Q: What is the target?

A: It is a VWA domain-containing protein from Comamonadaceae, possibly just one domain of it.

Q: The target's sequence is MGSKTLHLVLLDLSASMLRGEKLAWAKGCLLALTEQFYRDRDHMAVIGFAGEQARWLQSPAKAGAFNAGWIAPLRGGGGTPIQPAVDAVEGALRRCPPGTRATVWLLTDGRFDPLPVRPEGVDRCCIIDFENDAVALGRCQRLAAMWCGEWVRAELFATAG

The starting design, a 64-residue minibinder, is QSSANKKTFKKMFKSIKKLAKKTGLDERLEELEEKLEKGELDEEELYFEFYYLAFKILFFIIFR

Predicted starting complex, target first:
């Protein structure tokens, strides 16, 4: 892990992510990320968060060639416990060798409140925003600004160009 | 699949077609277009495959 990056993917599995096709969008994004990390010979982990807790779906490891087999059956429900997910990132990074480069990928529709502080020890943040609701909260954009990270809207691919 | 649903997916495919060509992923997009026409995928599967391809294109550009 010296010169290689550890990618920590935070996957929102809350009830709002079950509306429309948001979870299908997020699963597609997750597979694409996994393949990219594999090509780059990076390490990755996946933390799912829903209800009241965050759980490791994939423990930190060298990225492997993933398929939809473990991704496809993922289910969601409940609240959006983003702070436990952020805490899990910080805990994992404290166990890494000093100087480990880390990128956090937050896949969410932004239905959390309050906005968490950027996790410590992270070099890069990217928030993939699945919000497509009629009344937008805009929390992903605000969080990306607060974290000094990137903001990518998934819905932009669904609208005509 | 309904006619209205098919129209929605065709618009989505068009929105990424130019980028798919520029990134060498146009063949993958054509395969997905064929699956739509043949009715081989349900709505959830189509959204999964589309977003997988769309993010693949985006990450190819970003990560080069």
């Amino acid at each position: 892990m010296g010169s290689k990056t550890l990618h920590l993917v935070l996957l929102d599995l809350s009830a709002s992510m079950l509306r429309g096709e948001k979870l299908a969008w997020a699963k597609g994004c997750l597979l694409a990320l996994t393949e990219q990390f594999y090509r780059d010979r990076d390490h990755m982990a996946v933390i799912g968060f829903a209800g009241e807790q965050a759980r490791w779906l994939q423990s930190p490891a060298k990225a492997g060639a993933f398929n939809a087999g473990w991704i496809a059956p993922l289910r969601g429900g409940g609240g959006t416990p983003i702070q436990p997910a952020v805490d899990a990132v910080e805990g994992a990074l404290r166990r890494c060798p000093p100087g480990t480069r880390a990128t956090v990928w937050l896949l969410t529709d932004g239905r959390f409140d309050p906005l968490p502080v950027r996790p410590e020890g992270v070099d890069r943040c990217c928030i993939i925003d699945f919000e497509n609701d009629a009344v937008a909260l805009g929390r992903c954009q605000r969080l990306a600004a607060m974290w000094c990270g990137e903001w990518v809207r998934a819905e932009l691919f669904a609208t005509a160009g | 699949q309904s006619s209205a649903n098919k129209k929605t997916f065709k618009k989505m495919f068009k929105s990424i077609k130019k980028l798919a060509k520029k990134t060498g992923l146009d063949e993958r997009l054509e395969e997905l277009e064929e699956k739509l026409e043949k009715g081989e995928l349900d709505e959830e599967e189509l959204y999964f495959e589309f977003y997988y391809l769309a993010f693949k294109i985006l990450f190819f550009i970003i990560f080069r």

Where do they meet?

A: The binder's third helix lies along a target helix carrying Trp25, Gly28, Ala32 and Glu35, and also reaches the target's Trp105 on a strand and Phe157 in a loop. Every structure and binding effect described here is computed, not measured.

Q: What comes of the binder substitutions Glu49Tyr and Tyr52Lys?

A: Both sit in the third helix. Glu49 has no steady partner, while Tyr52 covers target Gly28, Leu31 and Ala32 and hydrogen-bonds to Glu35. The variant ranks worse than the start. Tyr49 grazes target Leu31 and Ala68, and Lys52 keeps the old packing with a salt bridge to Glu35. These contacts do not explain the drop.

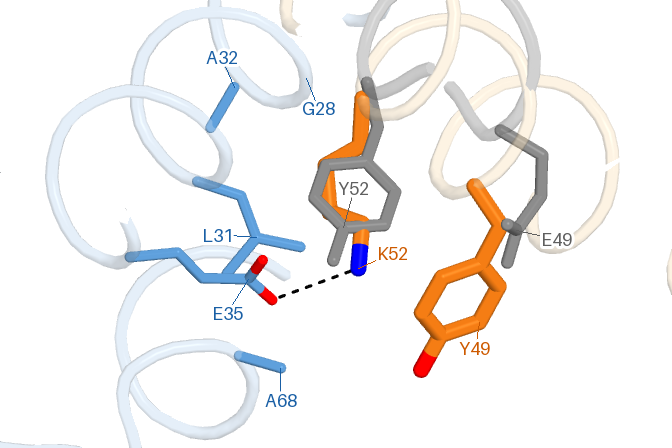
Tyr52Lys and Glu49Tyr near target Leu31, Glu35 and Ala68, with old side chains gray, new ones orange and target residues blue. These views use one predicted model apiece and draw its polar contacts as dashes; a bond that most other predictions lack is treated as absent in the text.

Q: And Met12Ile with Phe48Val?

A: Met12, in the first helix, brushes target Phe157 and Ala158; Phe48, in the third, rests on target Lys27, Gly28 and Leu31. This pair also ranks worse. Ile12 packs more closely, while Val48 meets target Ala24 and Lys27. Valine may be too small here, though its effect is not isolated.

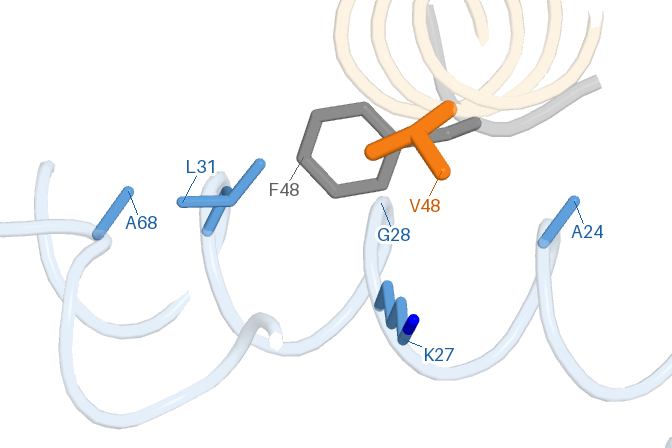
Phe48Val beside target Ala24, Lys27, Gly28 and Leu31.

Q: What about Ser15Thr, Glu44Asn, Tyr47Ile and Phe59Leu together?

A: Ser15 and Glu44 make only glancing contacts. Tyr47 lies against target Glu21 and Trp25, and Phe59 against target Cys29, Ala32, Leu33 and Trp105. The result ranks far worse, with no reliable bound arrangement. Removing two aromatic rings plausibly costs too much packing.

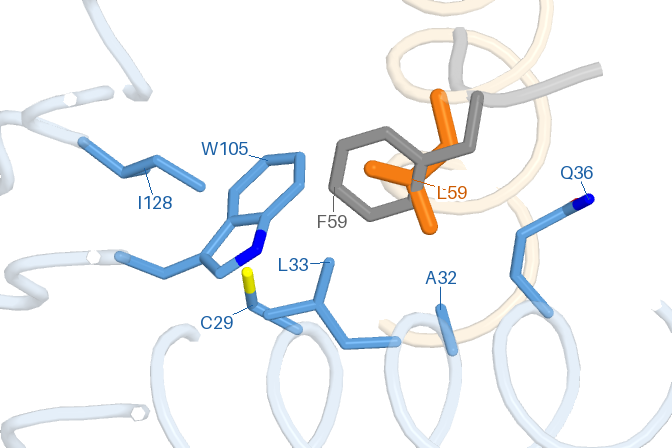
Phe59Leu among target Cys29, Ala32, Leu33 and Trp105.

Q: How do Phe48Trp and Tyr52Gln fare?

A: The two original rings share target Gly28 and Leu31. Replacing them this way ranks far worse, and the binder cannot be placed with confidence. Tryptophan may crowd the target helix, and glutamine may cover it poorly.

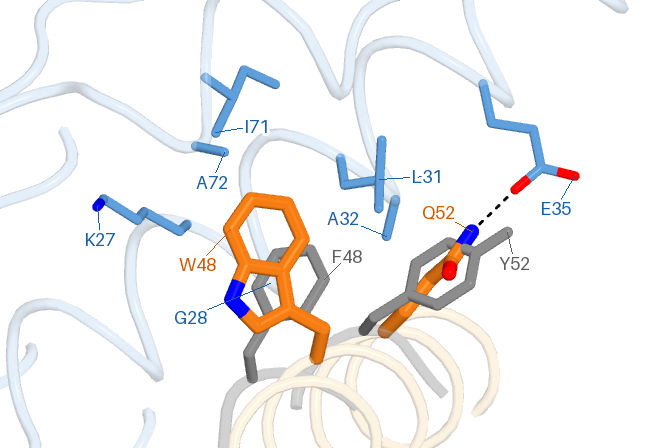
Phe48Trp and Tyr52Gln near target Lys27, Gly28, Leu31 and Glu35.

Q: What of Tyr51Met with Tyr52Arg?

A: Tyr51 contacts target Trp25, Ala154 and Phe157 and hydrogen-bonds to the Ala154 backbone; Tyr52 bonds to target Glu35. Again the variant ranks far worse and its placement is uncertain. Losing the ring next to target Trp25 is one possible cause.

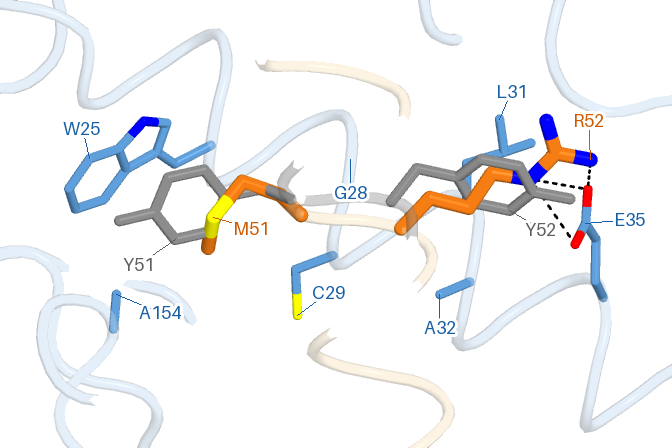
Tyr52Arg and Tyr51Met near target Trp25, Glu35 and Ala154.

Q: And Tyr51Phe with Leu58Ile?

A: Tyr51 makes that backbone hydrogen bond, and Leu58 leans on target Phe157. Conservative as they look, these substitutions rank far worse, leaving no trustworthy complex. The missing hydroxyl might matter in this setting, or isoleucine's branched shape might fit badly at 58.

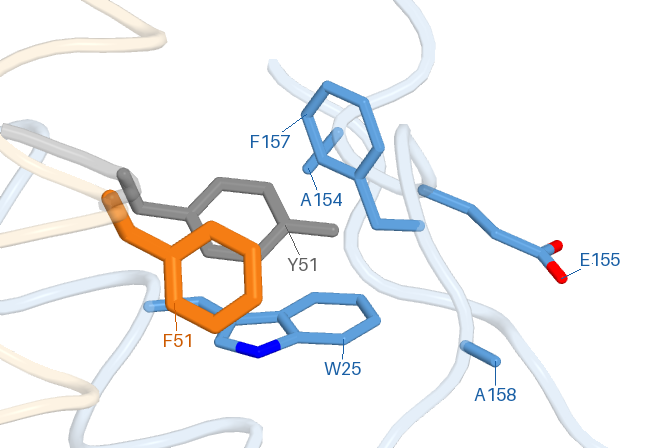
Tyr51Phe beside target Trp25, Ala154 and Phe157.

Q: What happens with Ser3Asn, Glu43Leu, Phe48Ile and Tyr52Lys?

A: Ser3 has no steady contact, Glu43 sits near the like-charged target Glu21, and Phe48 and Tyr52 cover the target helix. The variant ranks better, so all four substitutions enter the running best. Asn3 and Leu43 have no steady partners. Ile48 packs against target Ala24 and Lys27, Lys52 pairs with target Glu35, and binder Glu44 gains a salt bridge to target Lys27. Relieving charge repulsion may help. Lys52 also appears in a variant that ranks worse, so it cannot simply take the credit.

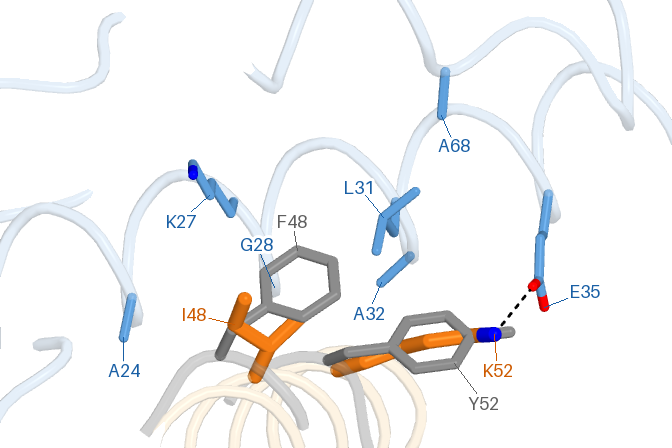
Tyr52Lys and Phe48Ile along target Ala24, Lys27, Leu31 and Glu35.

Q: From there, what do Tyr51Val and Lys52Leu do?

A: Tyr51 now touches target Ala24 and hydrogen-bonds to Trp25, while Lys52 holds its salt bridge. Against the running best, this ranks far worse, with no dependable pose. The likely cost is losing a ring and two polar links at once.

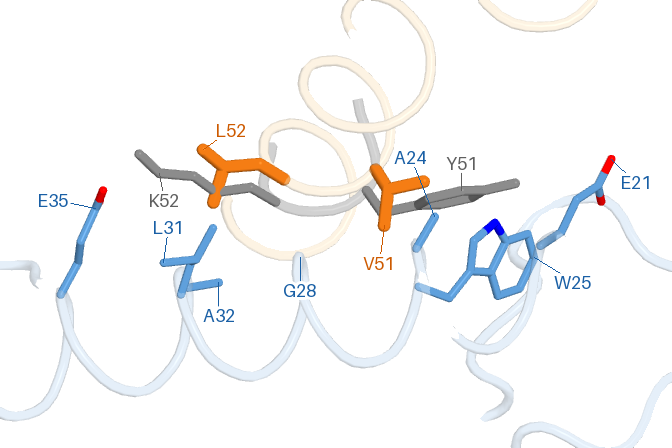
Tyr51Val and Lys52Leu near target Ala24, Trp25 and Glu35.

Q: How about Ala54Ile and Ile62Met?

A: Ala54 meets target Phe157, and Ile62, near the third helix's end, meets target Val152. The ranking is about level, and neither is kept. Ile54 still contacts target Phe157, while Met62 only skims target Arg124, Cys126, Glu150 and Val152. Exchanging one nonpolar group for another seems to add little.

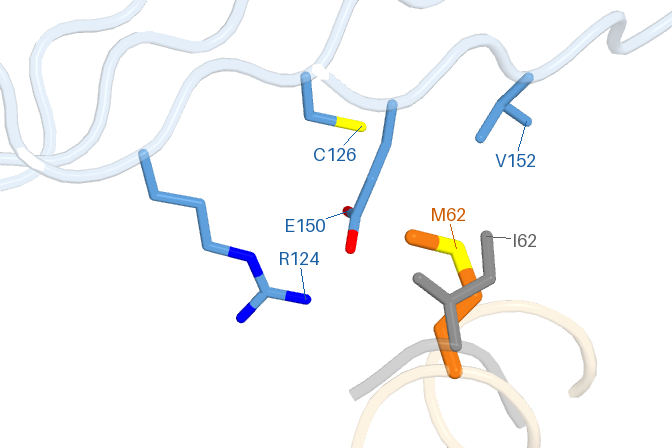
Ile62Met near target Arg124, Cys126, Glu150 and Val152.

Q: And Ser15Thr with Leu19Tyr?

A: From the first helix, Ser15 lightly touches target Thr159, and Leu19 target Phe157. This one ranks worse. Neither replacement holds a steady contact, so they may fit less well beside the target loop.

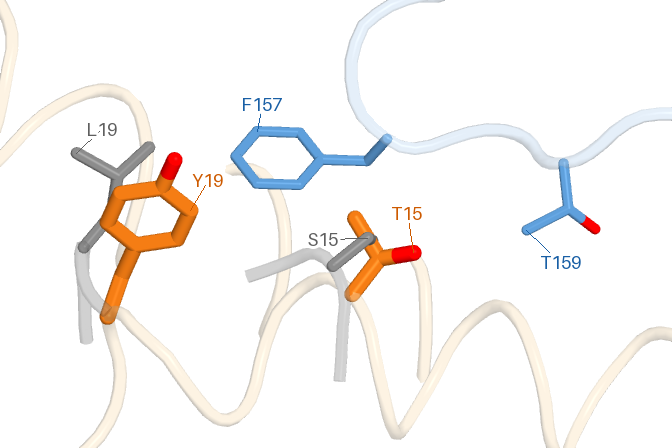
Ser15Thr and Leu19Tyr with target Phe157 and Thr159.

Q: What does Tyr51Phe do alongside Ile62Lys?

A: Tyr51 bonds to target Trp25, and Ile62 rests on target Val152. The rank is essentially unchanged, so the running best stays. Phe51 packs against target Glu21, Ala24 and Trp25, Lys62 hardly reaches Val152, and binder Phe59 and Phe63 lose target Trp105. The hydroxyl appears dispensable here, suggesting that the earlier Tyr51Phe result reflects Leu58Ile or the different surroundings.

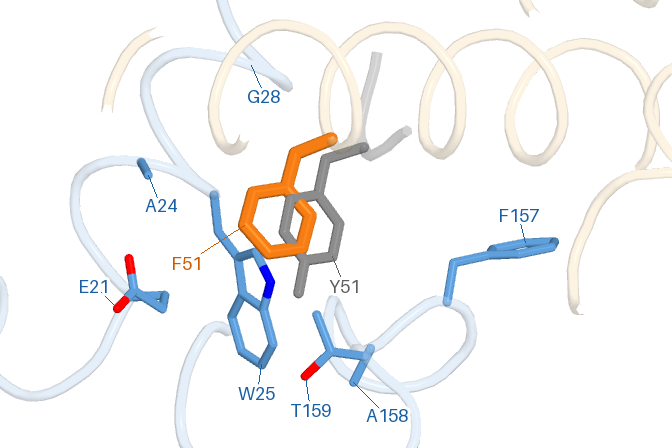
Tyr51Phe beside target Glu21, Ala24 and Trp25.

Q: What about Ile48Trp and Lys56Phe?

A: Ile48 sits on target Ala24 and Lys27. Lys56 touches target Ala32 and pairs with Glu35, close to the positive Arg39. The variant ranks far worse and yields no convincing complex. Excess bulk at 48 would fit both tryptophan variants, though a salt bridge goes too.

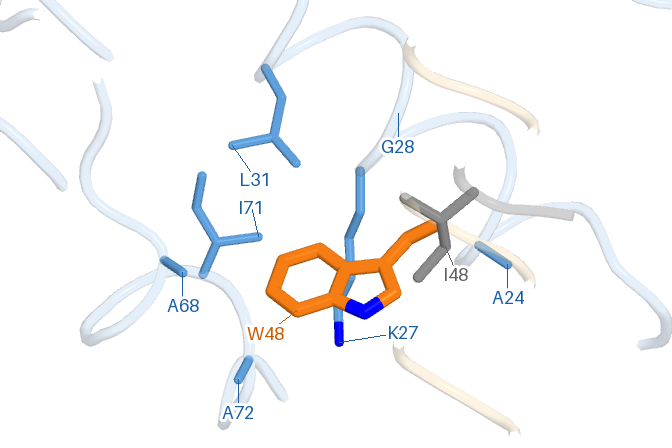
Ile48Trp near target Ala24, Lys27, Leu31 and Ile71.

Q: And Ile48Arg with Phe63Gln?

A: Ile48 has those same partners, and Phe63 lies against target Trp105, Arg124 and Glu150. This too ranks far worse, with the pose unresolved. Arginine may be repelled by target Lys27, and glutamine gives up aromatic packing.

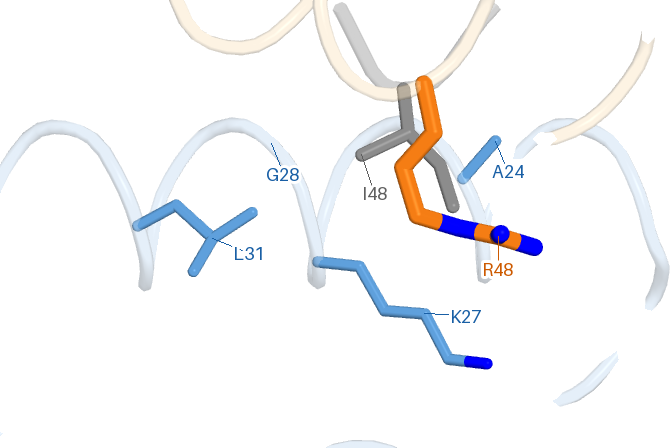
Ile48Arg with target Ala24, Lys27, Gly28 and Leu31.

Q: How do Ala54Asp and Ile61Leu fare?

A: Ala54 contacts target Phe157, while Ile61 has no lasting partner. The pair ranks better and is carried forward. Asp54 only grazes target Ala154, Phe157 and Ala158, and Leu61 stays off the interface. Binder Phe55 gains target Ala32 and Leu33, and Phe59 gains target Gln36, although each loses a contact and Tyr51 loses its hydrogen bond. The benefit may come from the helix settling differently.

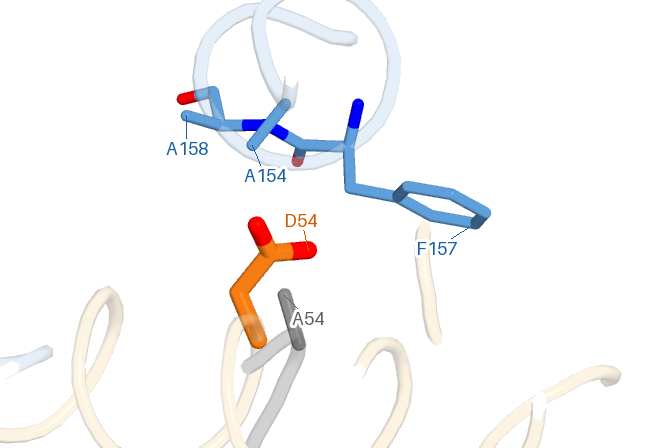
Ala54Asp beside target Ala154, Phe157 and Ala158.

Q: What comes of Met12Lys and Ile62Arg?

A: Met12 now has no steady contact, and Ile62 still meets target Val152. Ranking better, this variant becomes the running best. Arg62 keeps that packing and hydrogen-bonds to the backbone of target Trp151. Lys12 brushes target Thr159, and binder Tyr51 gains a hydrogen bond to target Glu21. Arginine's long stem and polar tip probably suit this strand, though Lys12 may contribute.

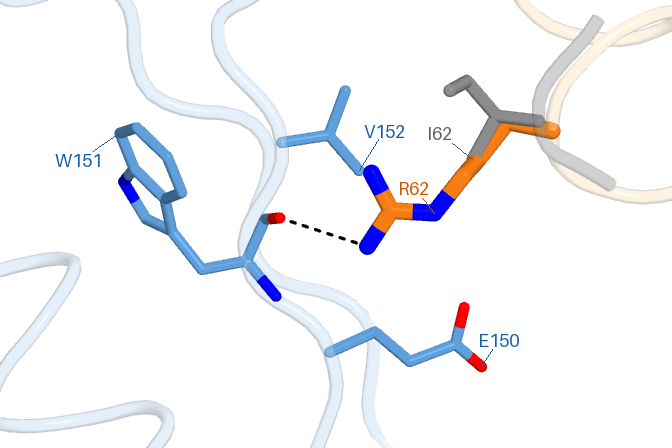
Ile62Arg beside target Glu150, Trp151 and Val152.

Q: And Ala4Phe with Glu45Asp?

A: Neither Ala4, in the first helix, nor Glu45, in the third, steadily touches the target. The variant ranks worse. The new residues make no steady contact either, and binder Lys12 gains a salt bridge to target Glu21, so the interface offers no clear explanation.

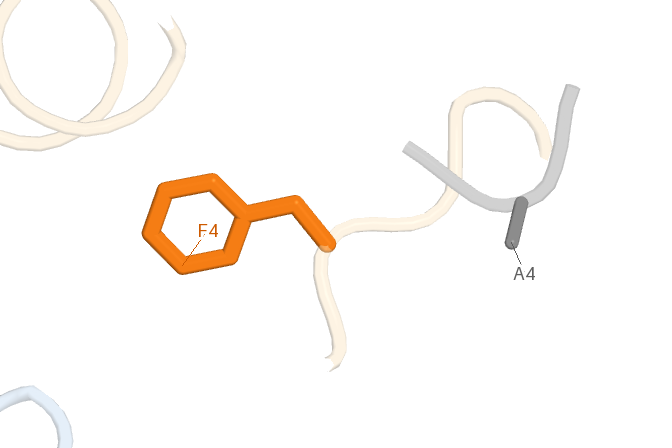
Ala4Phe, with the old binder laid onto the new pose and no target residue near enough to draw.

Q: What about Ser2Gly with Ala4Phe?

A: Ser2, in the opening loop, lacks a steady partner, like Ala4. This combination ranks worse as well. Phe4 skims target Glu21 and binder Lys12 pairs with it, but binder Glu44 loses its bridge to target Lys27. Ala4Phe is the common suspect, though it never appears alone.

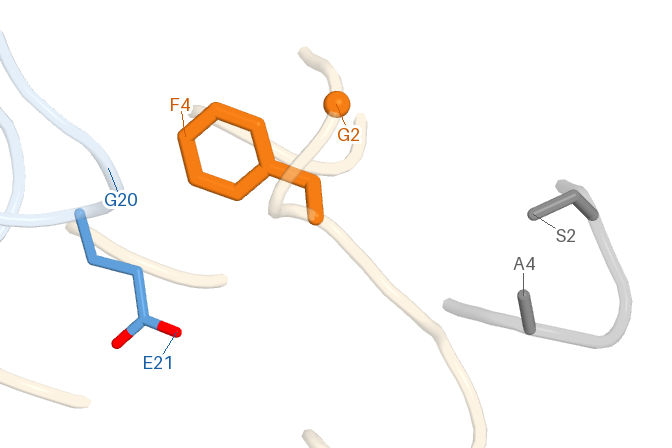
Ala4Phe and Ser2Gly near target Gly20 and Glu21, with the old binder laid onto the new pose.

Q: How do Asp54Ala and Arg62Lys compare?

A: In the running best, Asp54 packs against target Leu156 and Phe157 and hydrogen-bonds to their backbone, while Arg62 bonds to that of target Trp151. The variant ranks worse. Ala54 just brushes target Phe157, and Lys62 keeps only the packing on target Val152. The lost hydrogen bonds are the likely cause, in unknown shares.

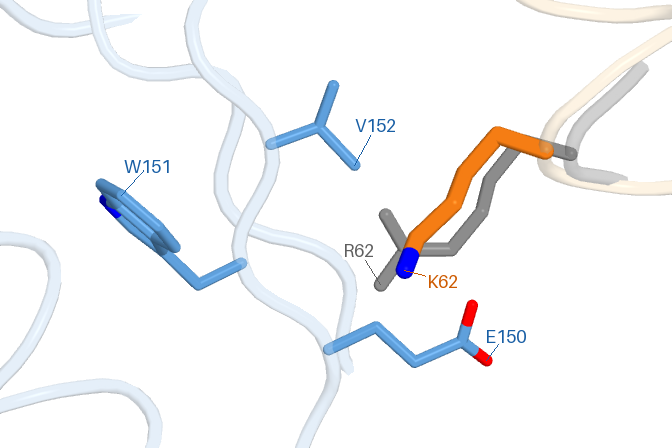
Arg62Lys beside target Glu150, Trp151 and Val152.

Q: Which design is best overall?

A: The one carrying Ser3Asn, Met12Lys, Glu43Leu, Phe48Ile, Tyr52Lys, Ala54Asp, Ile61Leu and Ile62Arg ranks far better than the start, and its interface is confidently predicted. Its sequence is QSNANKKTFKKKFKSIKKLAKKTGLDERLEELEEKLEKGELDLEELYIEFYKLDFKILFFLRFR

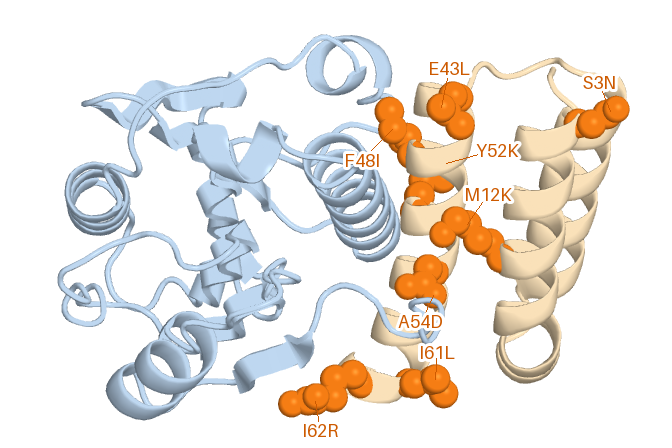
The whole final complex, with the target pale blue, the binder pale orange and side chains that differ from the start as orange spheres.

Q: What does this target want from a binder?

A: The predictions favor a helix with a nonpolar face and polar anchors around it. Binder Phe55, Leu58, Phe59 and Phe63 cover the patch that includes target Leu33, Trp105, Ile128 and Val152. They also favor an aromatic ring at binder position 51 against target Trp25, and a medium-sized isoleucine at 48 against target Ala24 and Lys27.

Around that face, binder Lys52 and Lys56 pair with target Glu35, and binder Glu44 with target Lys27, while aspartate at 54 and arginine at 62 hydrogen-bond to the target's backbone.

The predictions argue against tryptophan or arginine at binder position 48, removing the rings at 51, 59 or 63, bulky aromatics at 4 or 19, and perhaps an acid at 43. Since every variant combines substitutions, each of these preferences remains an inference.